Student: A tyrosine on one of the target's helices meets three heavy-chain side chains of the starting antibody Fv. The target is a HORMA domain-containing protein from Streptomyces.

Target sequence: MTGRPWHAEWTFISASGVTTGTVDRARYFDIRAAIFEAADKSLRDPAHGETAKRDEPWKLLVGALYSEAMLSADETGTWHYKSPDGWANVTIRFTP

Starting Fv: VH: EVQLQQSGAEIVRSGASVKLSCAASGFTIDDYLMHWVKQRPEQGLEWIGWIYPRFGDTAYAPKFQGKATMTADTSSNTAYLQLSRLTSEDTAVYFCNGLKHFDTDELMNYWGQGTTLTVSS VL: DVLMTQTPLSLPVSLGDQASISCRSSQSLLGSNGKNILEWYLQKPGQSPKLLIYKASNRFSGVPDRFSGSGSGTDFTLKISRVEAEDLGVYYCFQVLGYYYTFGGGTKLEIK

Here is the predicted structure of the unmutated complex.
């Protein structure tokens, strides 16, 4: 129809494996929800270390998606995130 | 019209607790990063923390950990700030702020009118 | 913990003057996409703060073009090309990079 949905793709890399995925949705908050669900699943992987450890990697991703992505996506239509520890790679495109 | 309506002024005794409210109309808070900000009389702005109501995630400035508790009720579309063990240092105006990421490339930034809290001895 | 230092604390001006306000952070505010995640707010007396600039240099909707933001990394500047009476008040920089956010101490723009 008119305009394409928002698109996201991610890679979460832990010692035991790689989680990848993509999602297309009409609303940005649905894009974020999908990313957070995948990230939470990857962080709860026993090979990632402490289960329920939603501290530093989670906090950095949350901050990036709430402040950086929102602010940057306003300007370019595409936003990339690469976590400092190499765990997360996220791309969001919202250009119609 | 979009609005954040904060609860009315409070006068509370030292040592007590208080819960301030910030009710949204014209939008739903589920997808907003809701901030709380403190401003003592004739002083600057201090960031207390943020809450993301959809997932319940919070972050607090170190100064406010143990002092402030943020909650949100998405069914009533209201954010709350609870302050415990009040002292004269807690006398201030408290603002709520909603920062919306957009579905349509718009940035939204809404402020409540502020709630004046006075802590009496 | 990111410290935000604003200078000057008070900036007396005449209407029509150019004004320049500085904000310095203790850590880089450069995000993963190379954008500086810094905001500028104006608080007029008796009012809530209002957003002026986001991402260091982008004007928020409805903000006059006499406001401009610049800088990168740790050093940022807000400029007002021709001060008007409605511009008087206290200006705050605000860092929103990462998980913990911080206001600067404020700069009061006032008439000489």
């Amino acid at each position: 129809m008119t305009g394409r949905p928002w698109h996201a793709e991610w890679t979460f890399i832990s010692a035991s494996g790689v989680t990848t995925g993509t999602v297309d949705r009409a609303r940005y908050f649905d894009i974020r929800a999908a990313i957070f669900e995948a990230a939470d699943k990857s962080l709860r992987d026993p090979a990632h270390g402490e289960t329920a450890k939603r501290d530093e990697p989670w906090k950095l991703l949350v901050g990036a998606l709430y402040s950086e992505a929102m602010l940057s996506a306003d300007e370019t239509g595409t936003w990339h995130y690469k976590s400092p520890d190499g765990w997360a790679n996220v791309t969001i495109r919202f250009t119609p | 019209e979009v609005q954040l309506q904060q609860s009315g002024a409070e006068i509370v005794r030292s040592g007590a607790s208080v819960k301030l409210s910030c009710a949204a109309s014209g939008f739903t808070i589920d997808d907003y990063l809701m901030h709380w900000v403190k401003q003592r009389p004739e002083q600057g702005l201090e960031w207390i923390g943020w809450i993301y109501p959809r997932f319940g995630d919070t972050a607090y400035a170190p100064k406010f950990q143990g002092k402030a508790t943020m909650t949100a009720d998405t069914s009533s579309n209201t954010a709350y700030l609870q302050l415990s063990r009040l002292t004269s240092e807690d006398t201030a105006v408290y603002f709520c702020n909603g920062l919306k990421h957009f579905d349509t490339d718009e940035l939204m930034n809404y402020w409540g009118q502020g709630t004046t809290l006075t802590v009496s001895s | 913990d990111v410290l935000m230092t604003q200078t000057p604390l008070s900036l007396p001006v005449s209407l029509g003057d150019q004004a320049s306000i500085s904000c310095r952070s203790s850590q880089s505010l450069l995000g993963s996409n190379g954008k500086n995640i810094l905001e500028w707010y104006l608080q007029k007396p008796g009012q809530s703060p209002k957003l002026l600039i986001y991402k260091a240099s982008n004007r928020f909707s409805g903000v006059p073009d006499r406001f401009s933001g610049s800088g990168s990394g740790t050093d940022f500047t807000l400029k007002i090309s021709r001060v008007e009476a409605e511009d008087l008040g206290v200006y705050y920089c605000f860092q929103v990079l990462g998980y913990y956010y911080t206001f600067g101490g404020g700069t009061k723009l006032e008439i000489k």

How should I read the comparisons?

Tutor: Structures and binding outcomes alike are computed, not measured. Each step is compared with the parent, the best design so far. H: and L: mark the antibody's heavy and light chains, numbered sequentially along each. Target residues, like that tyrosine, Tyr66, have no prefix.

Student: We begin in CDR-H2 with H:phenylalanine 55 to tyrosine. The old ring rests on Ala33 and Phe36. What happens?

Tutor: The substitution is computed to be neutral, so the parent stays. The tyrosine only grazes Ala33, and its hydroxyl finds no partner.

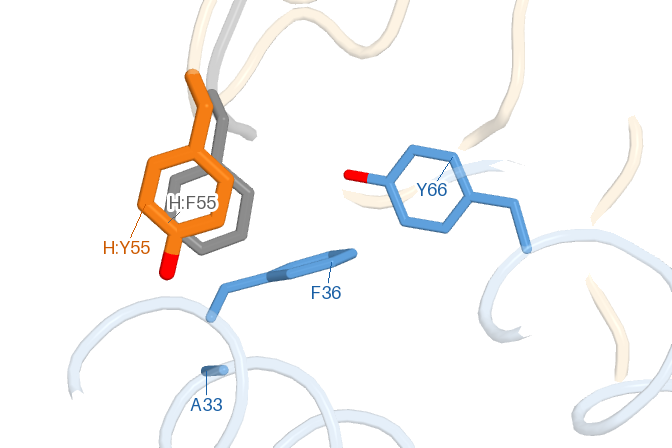
H:phenylalanine 55 to tyrosine near Ala33, Phe36 and Tyr66, with the old side chain gray, the new one orange and target residues blue. In every panel, a dashed line is a polar contact in that particular model; the text follows the consensus of the predictions, so the two can differ.

Student: What about H:phenylalanine 102 to tyrosine, L:leucine 97 to alanine and L:tyrosine 99 to glutamine together? H:Phe102 brushes Trp6, Tyr28 and Asp74, while L:Leu97 lies against Glu68 and L:Tyr99 against Lys59.

Tutor: This step is computed to be unfavorable and is dropped. The complex has no reliable predicted arrangement. Lost CDR-L3 packing may contribute, but no single substitution can be blamed.

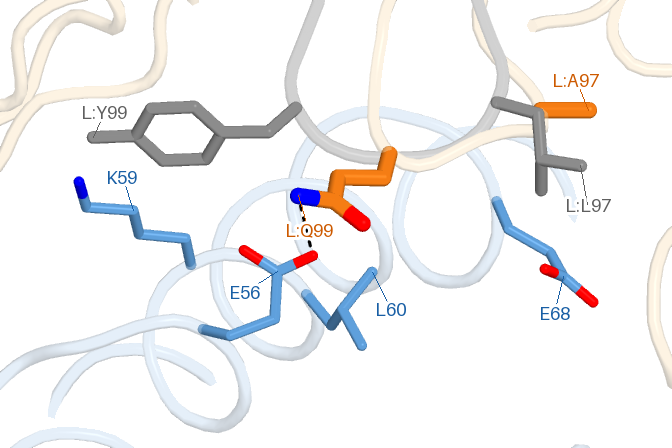
L:tyrosine 99 to glutamine and L:leucine 97 to alanine, with Glu56, Lys59, Leu60 and Glu68.

Student: And H:phenylalanine 102 to proline alone, replacing that loosely touching ring in CDR-H3?

Tutor: It is computed to be favorable and becomes the parent. Proline settles against Tyr28 and Met70, while H:Phe55 and H:Asp57 gain contacts with Trp58. Its compact ring probably fits better and stiffens the loop.

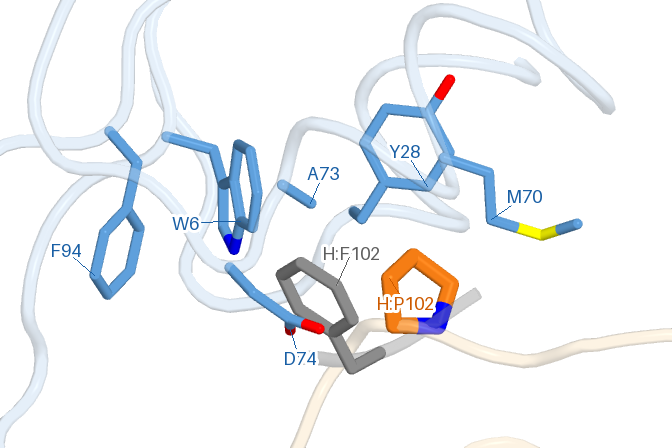
H:phenylalanine 102 to proline, with Tyr28, Met70 and neighboring target residues.

Student: How does H:phenylalanine 55 to tyrosine fare in this parent, where the ring touches Phe36, Arg54 and Trp58?

Tutor: Again it is computed to be neutral and is not kept. Tyrosine holds the same three partners, so the hydroxyl seems to add little.

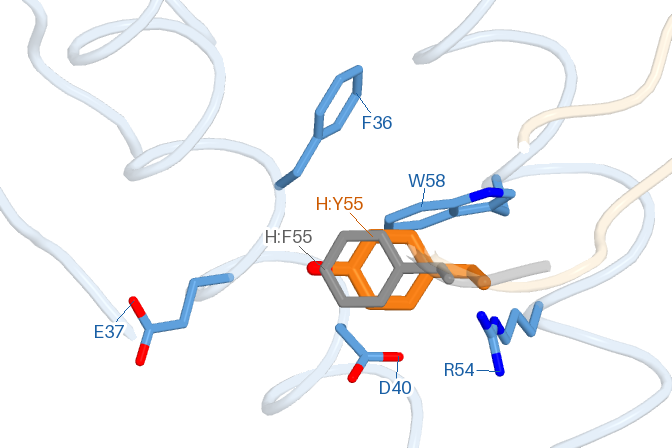
H:phenylalanine 55 to tyrosine, with Phe36, Arg54 and Trp58.

Student: Next come H:leucine 33 to valine, H:phenylalanine 55 to leucine and H:proline 102 to tryptophan. H:Leu33 sits on Tyr66, and the other two have the contacts just described.

Tutor: The combination is computed to be strongly unfavorable, leaving no trustworthy binding geometry, and is discarded. Tryptophan could crowd the proline's niche and the smaller residues could leave gaps, but these effects are not separated.

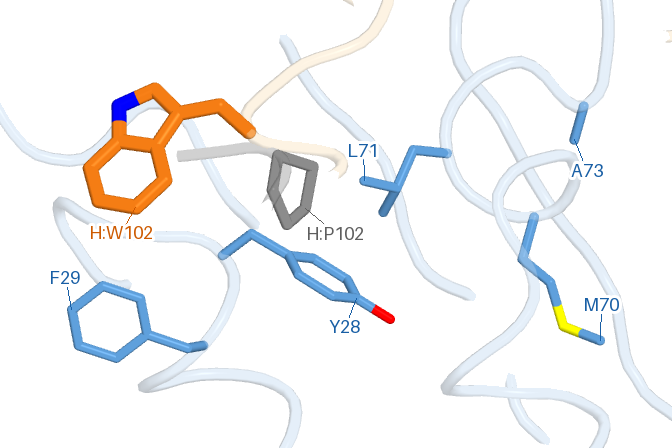
H:proline 102 to tryptophan, with Tyr28, Phe29 and Met70.

Student: What of H:tyrosine 52 to leucine, in CDR-H2? The tyrosine now leans on Phe36.

Tutor: That one is computed to be favorable, and we carry it forward. Leucine contacts Val62 and Tyr66 instead. A branched, nonpolar side chain likely suits this hydrophobic helix face better than a long ring.

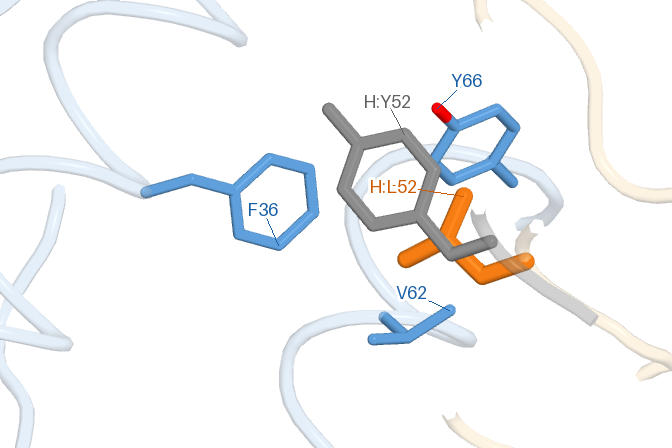
H:tyrosine 52 to leucine, with Phe36, Val62 and Tyr66.

Student: Now take H:phenylalanine 55 to arginine, H:lysine 100 to aspartate and H:histidine 101 to glutamine. H:Phe55 touches Phe36, Arg54 and Trp58, H:Lys100 has no steady partner, and H:His101 lies on Tyr28 and Met70.

Tutor: Together they are computed to be favorable, giving a new parent. H:Arg55 packs against Trp58 and forms a salt bridge with Asp40, although the positive Arg44 is close. H:Asp100 pairs with Arg32. H:Gln101 keeps Met70 and hydrogen bonds to Asp74, while H:Pro102 gains backbone hydrogen bonds with Tyr28 and Phe29. Better charge matching is a plausible reason, but the credit belongs to the set.

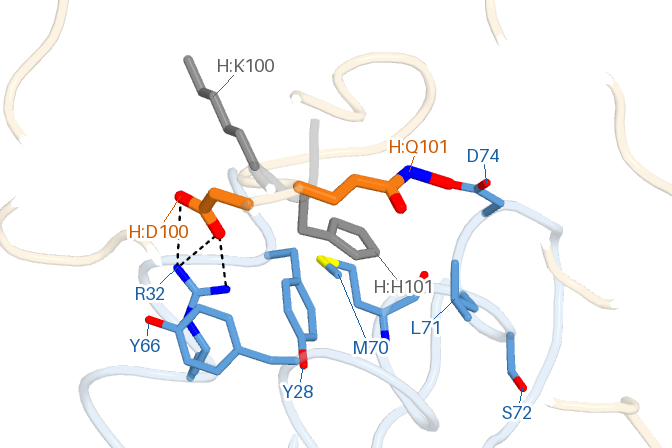
H:histidine 101 to glutamine and H:lysine 100 to aspartate, with Tyr28, Arg32, Met70 and Asp74.

Student: In CDR-L3, L:Val96 just skims Ser67. What does L:valine 96 to asparagine do?

Tutor: It is computed to be neutral, and valine stays. A hydrogen bond to Ser67 appears, but through the backbone, as valine's did in the starting design. The side chain probably matters little.

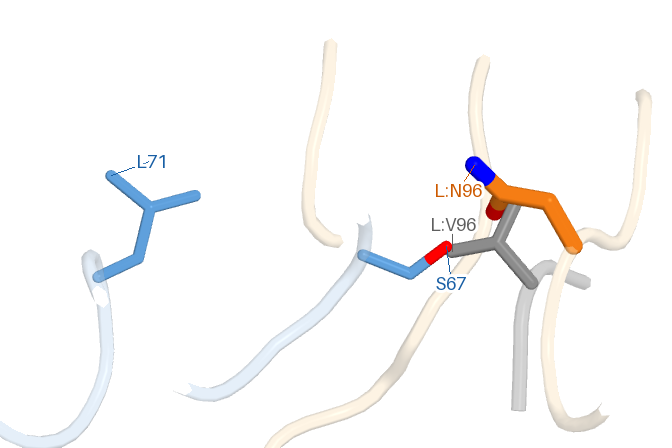
L:valine 96 to asparagine, with Ser67 and Leu71.

Student: And H:leucine 99 to isoleucine, where the leucine hardly reaches Tyr66?

Tutor: The parent stands, since this too is computed to be neutral. Isoleucine is equally distant, so moving the branch apparently adds no packing.

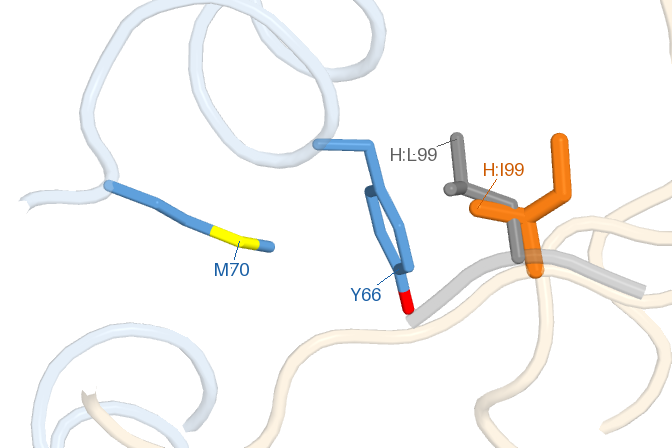
H:leucine 99 to isoleucine, with Tyr66 and Met70.

Student: L:Ile37, in CDR-L1, lies against Ser67 and Glu68. How about L:isoleucine 37 to tyrosine?

Tutor: It is computed to be unfavorable, so isoleucine remains. Tyrosine touches Glu68 and hydrogen bonds to its backbone, but L:Ser32 loses its hydrogen bonds to that residue. The ring may be too bulky for this spot.

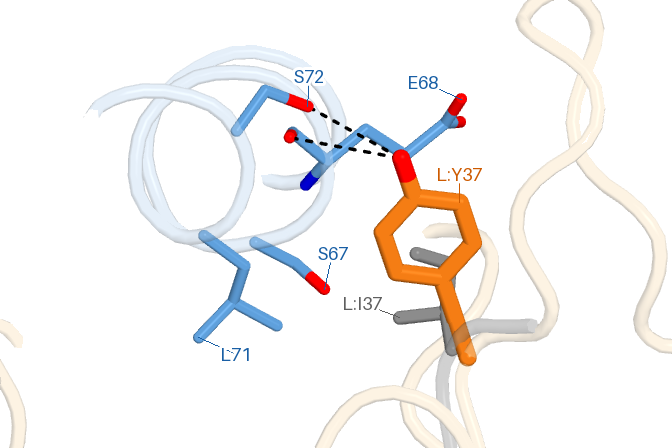
L:isoleucine 37 to tyrosine, with Ser67, Glu68 and Leu71.

Student: And L:isoleucine 37 to leucine, starting from the same contacts?

Tutor: This is computed to be neutral and is not adopted. Leucine keeps the Glu68 packing, which fits the idea that a medium aliphatic side chain suits the space.

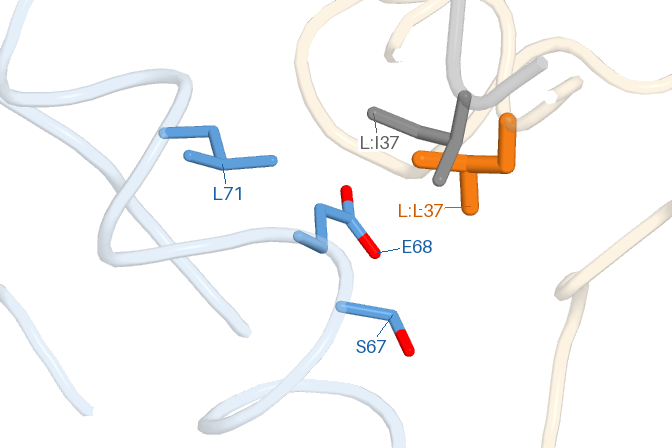
L:isoleucine 37 to leucine, with Ser67, Glu68 and Leu71.

Student: L:Tyr99 now spans Glu56, Lys59 and Leu60. What follows from L:tyrosine 99 to valine?

Tutor: The exchange is computed to be neutral, leaving the parent in place. Valine still reaches Lys59 and Leu60, so an aromatic ring seems dispensable here.

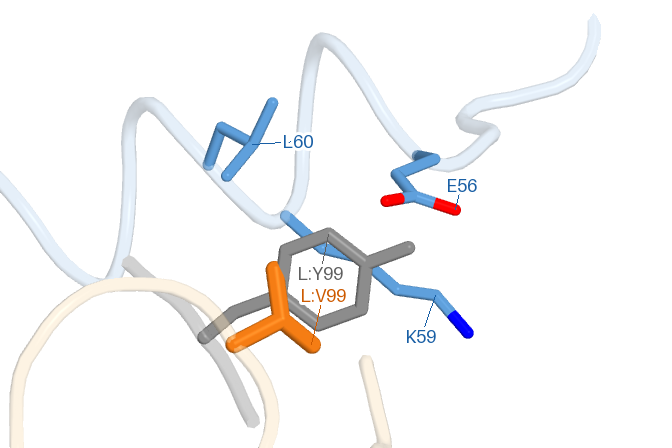
L:tyrosine 99 to valine, with Glu56, Lys59 and Leu60.

Student: Consider H:leucine 52 to tyrosine, L:asparagine 33 to methionine and L:tyrosine 101 to glutamine. H:Leu52 covers Val62 and Tyr66. L:Asn33 touches Trp79 and hydrogen bonds to the backbone of Thr78 and His80, and L:Tyr101 hydrogen bonds to Ser67.

Tutor: Computed to be strongly unfavorable, this set is rejected. The antibody shifts on the target. H:Tyr52 keeps only Tyr66, L:Met33 keeps only Trp79, and L:Gln101 has no stable contact. Methionine cannot replace an amide's hydrogen bonds to the strand, and the tyrosine reverses an earlier gain, so several losses probably add up.

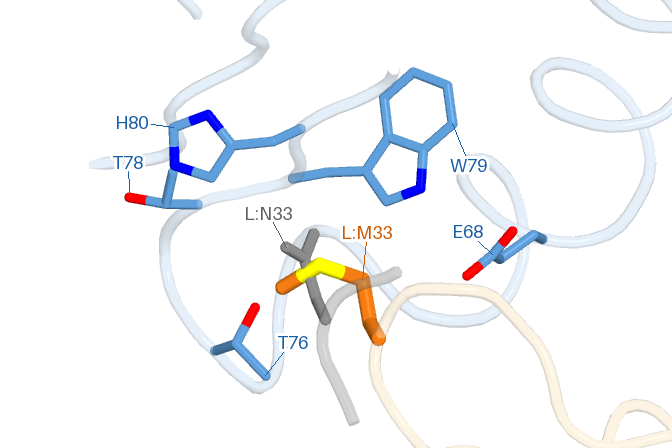
L:asparagine 33 to methionine, with Thr78, Trp79 and His80.

Student: What about H:aspartate 100 to phenylalanine, H:aspartate 103 to glycine and L:glycine 98 to aspartate? H:Asp100 pairs with Arg32, H:Asp103 pairs with Arg27 and hydrogen bonds to Trp6, and L:Gly98 grazes Leu60 and Gly63.

Tutor: We keep the parent, because these are computed to be unfavorable. Neither new heavy-chain residue holds the target, H:Pro102 loses its backbone hydrogen bonds, and L:Asp98 rests on the nonpolar Leu60. Removing two salt bridges is a likely cause, though it is not isolated.

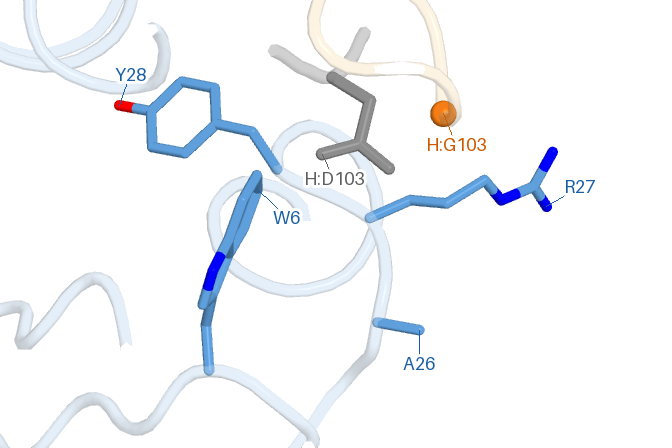
H:aspartate 103 to glycine, with Trp6, Ala26, Arg27 and Tyr28.

Student: And L:tyrosine 99 to arginine, replacing the ring over Glu56, Lys59 and Leu60?

Tutor: It is computed to be neutral and is not retained. Arginine keeps Leu60 and forms a salt bridge with Glu56, while L:Ser32 and L:Asn33 lose hydrogen bonds. These changes may offset each other. They also suggest that the L:Ser32 losses alone do not explain the result with L:Tyr37.

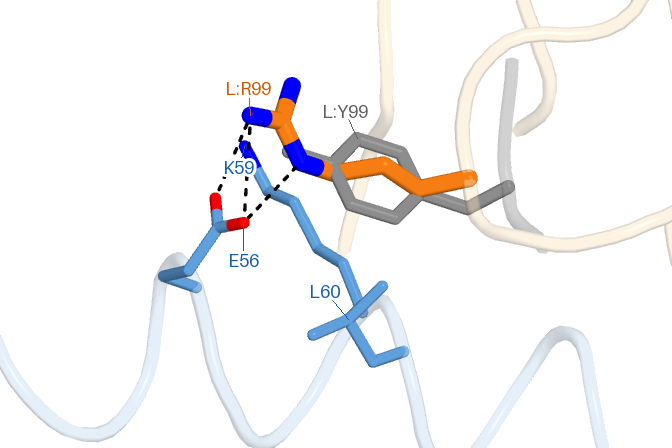
L:tyrosine 99 to arginine, with Glu56, Lys59 and Leu60.

Student: Which design is best overall?

Tutor: The parent carrying H:Leu52, H:Arg55, H:Asp100, H:Gln101 and H:Pro102, with the light chain unchanged. It is computed to be far more favorable than the start, and its interface is confidently predicted.

Final Fv: VH: EVQLQQSGAEIVRSGASVKLSCAASGFTIDDYLMHWVKQRPEQGLEWIGWILPRRGDTAYAPKFQGKATMTADTSSNTAYLQLSRLTSEDTAVYFCNGLDQPDTDELMNYWGQGTTLTVSS VL: DVLMTQTPLSLPVSLGDQASISCRSSQSLLGSNGKNILEWYLQKPGQSPKLLIYKASNRFSGVPDRFSGSGSGTDFTLKISRVEAEDLGVYYCFQVLGYYYTFGGGTKLEIK

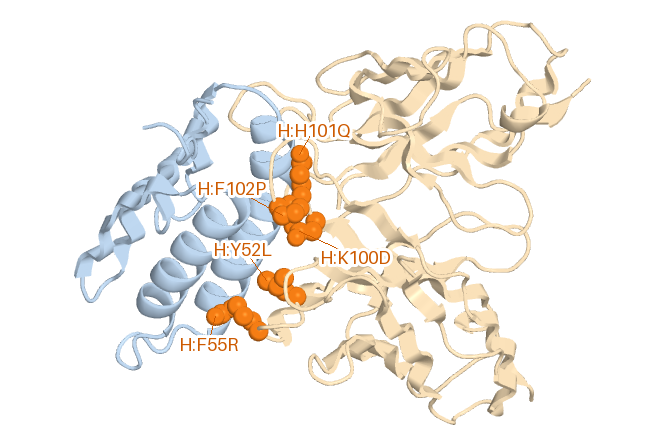
The whole final complex, with the target pale blue, the antibody pale orange and side chains that differ from the start as orange spheres.

Student: So what does this target want from a binder?

Tutor: The predictions favor nonpolar packing on Val62 and Tyr66, supplied by H:Leu33, H:Trp50 and H:Leu52, and a compact H:Pro102 beside Tyr28 and Phe29. Those at H:52 and H:102 are the individually supported gains.

With evidence only from combined substitutions, they also favor matched polar partners: aspartates at H:100 and H:103 for Arg32 and Arg27, H:Arg55 for Asp40, H:Gln101 for Asp74, L:Asn33 for the strand backbone and L:Tyr101 for Ser67.

L:96 and L:99 appear tolerant, whereas L:37 prefers a medium aliphatic side chain. The predictions argue against large rings at L:37, H:52 and H:102, and against stripping away several polar contacts at once.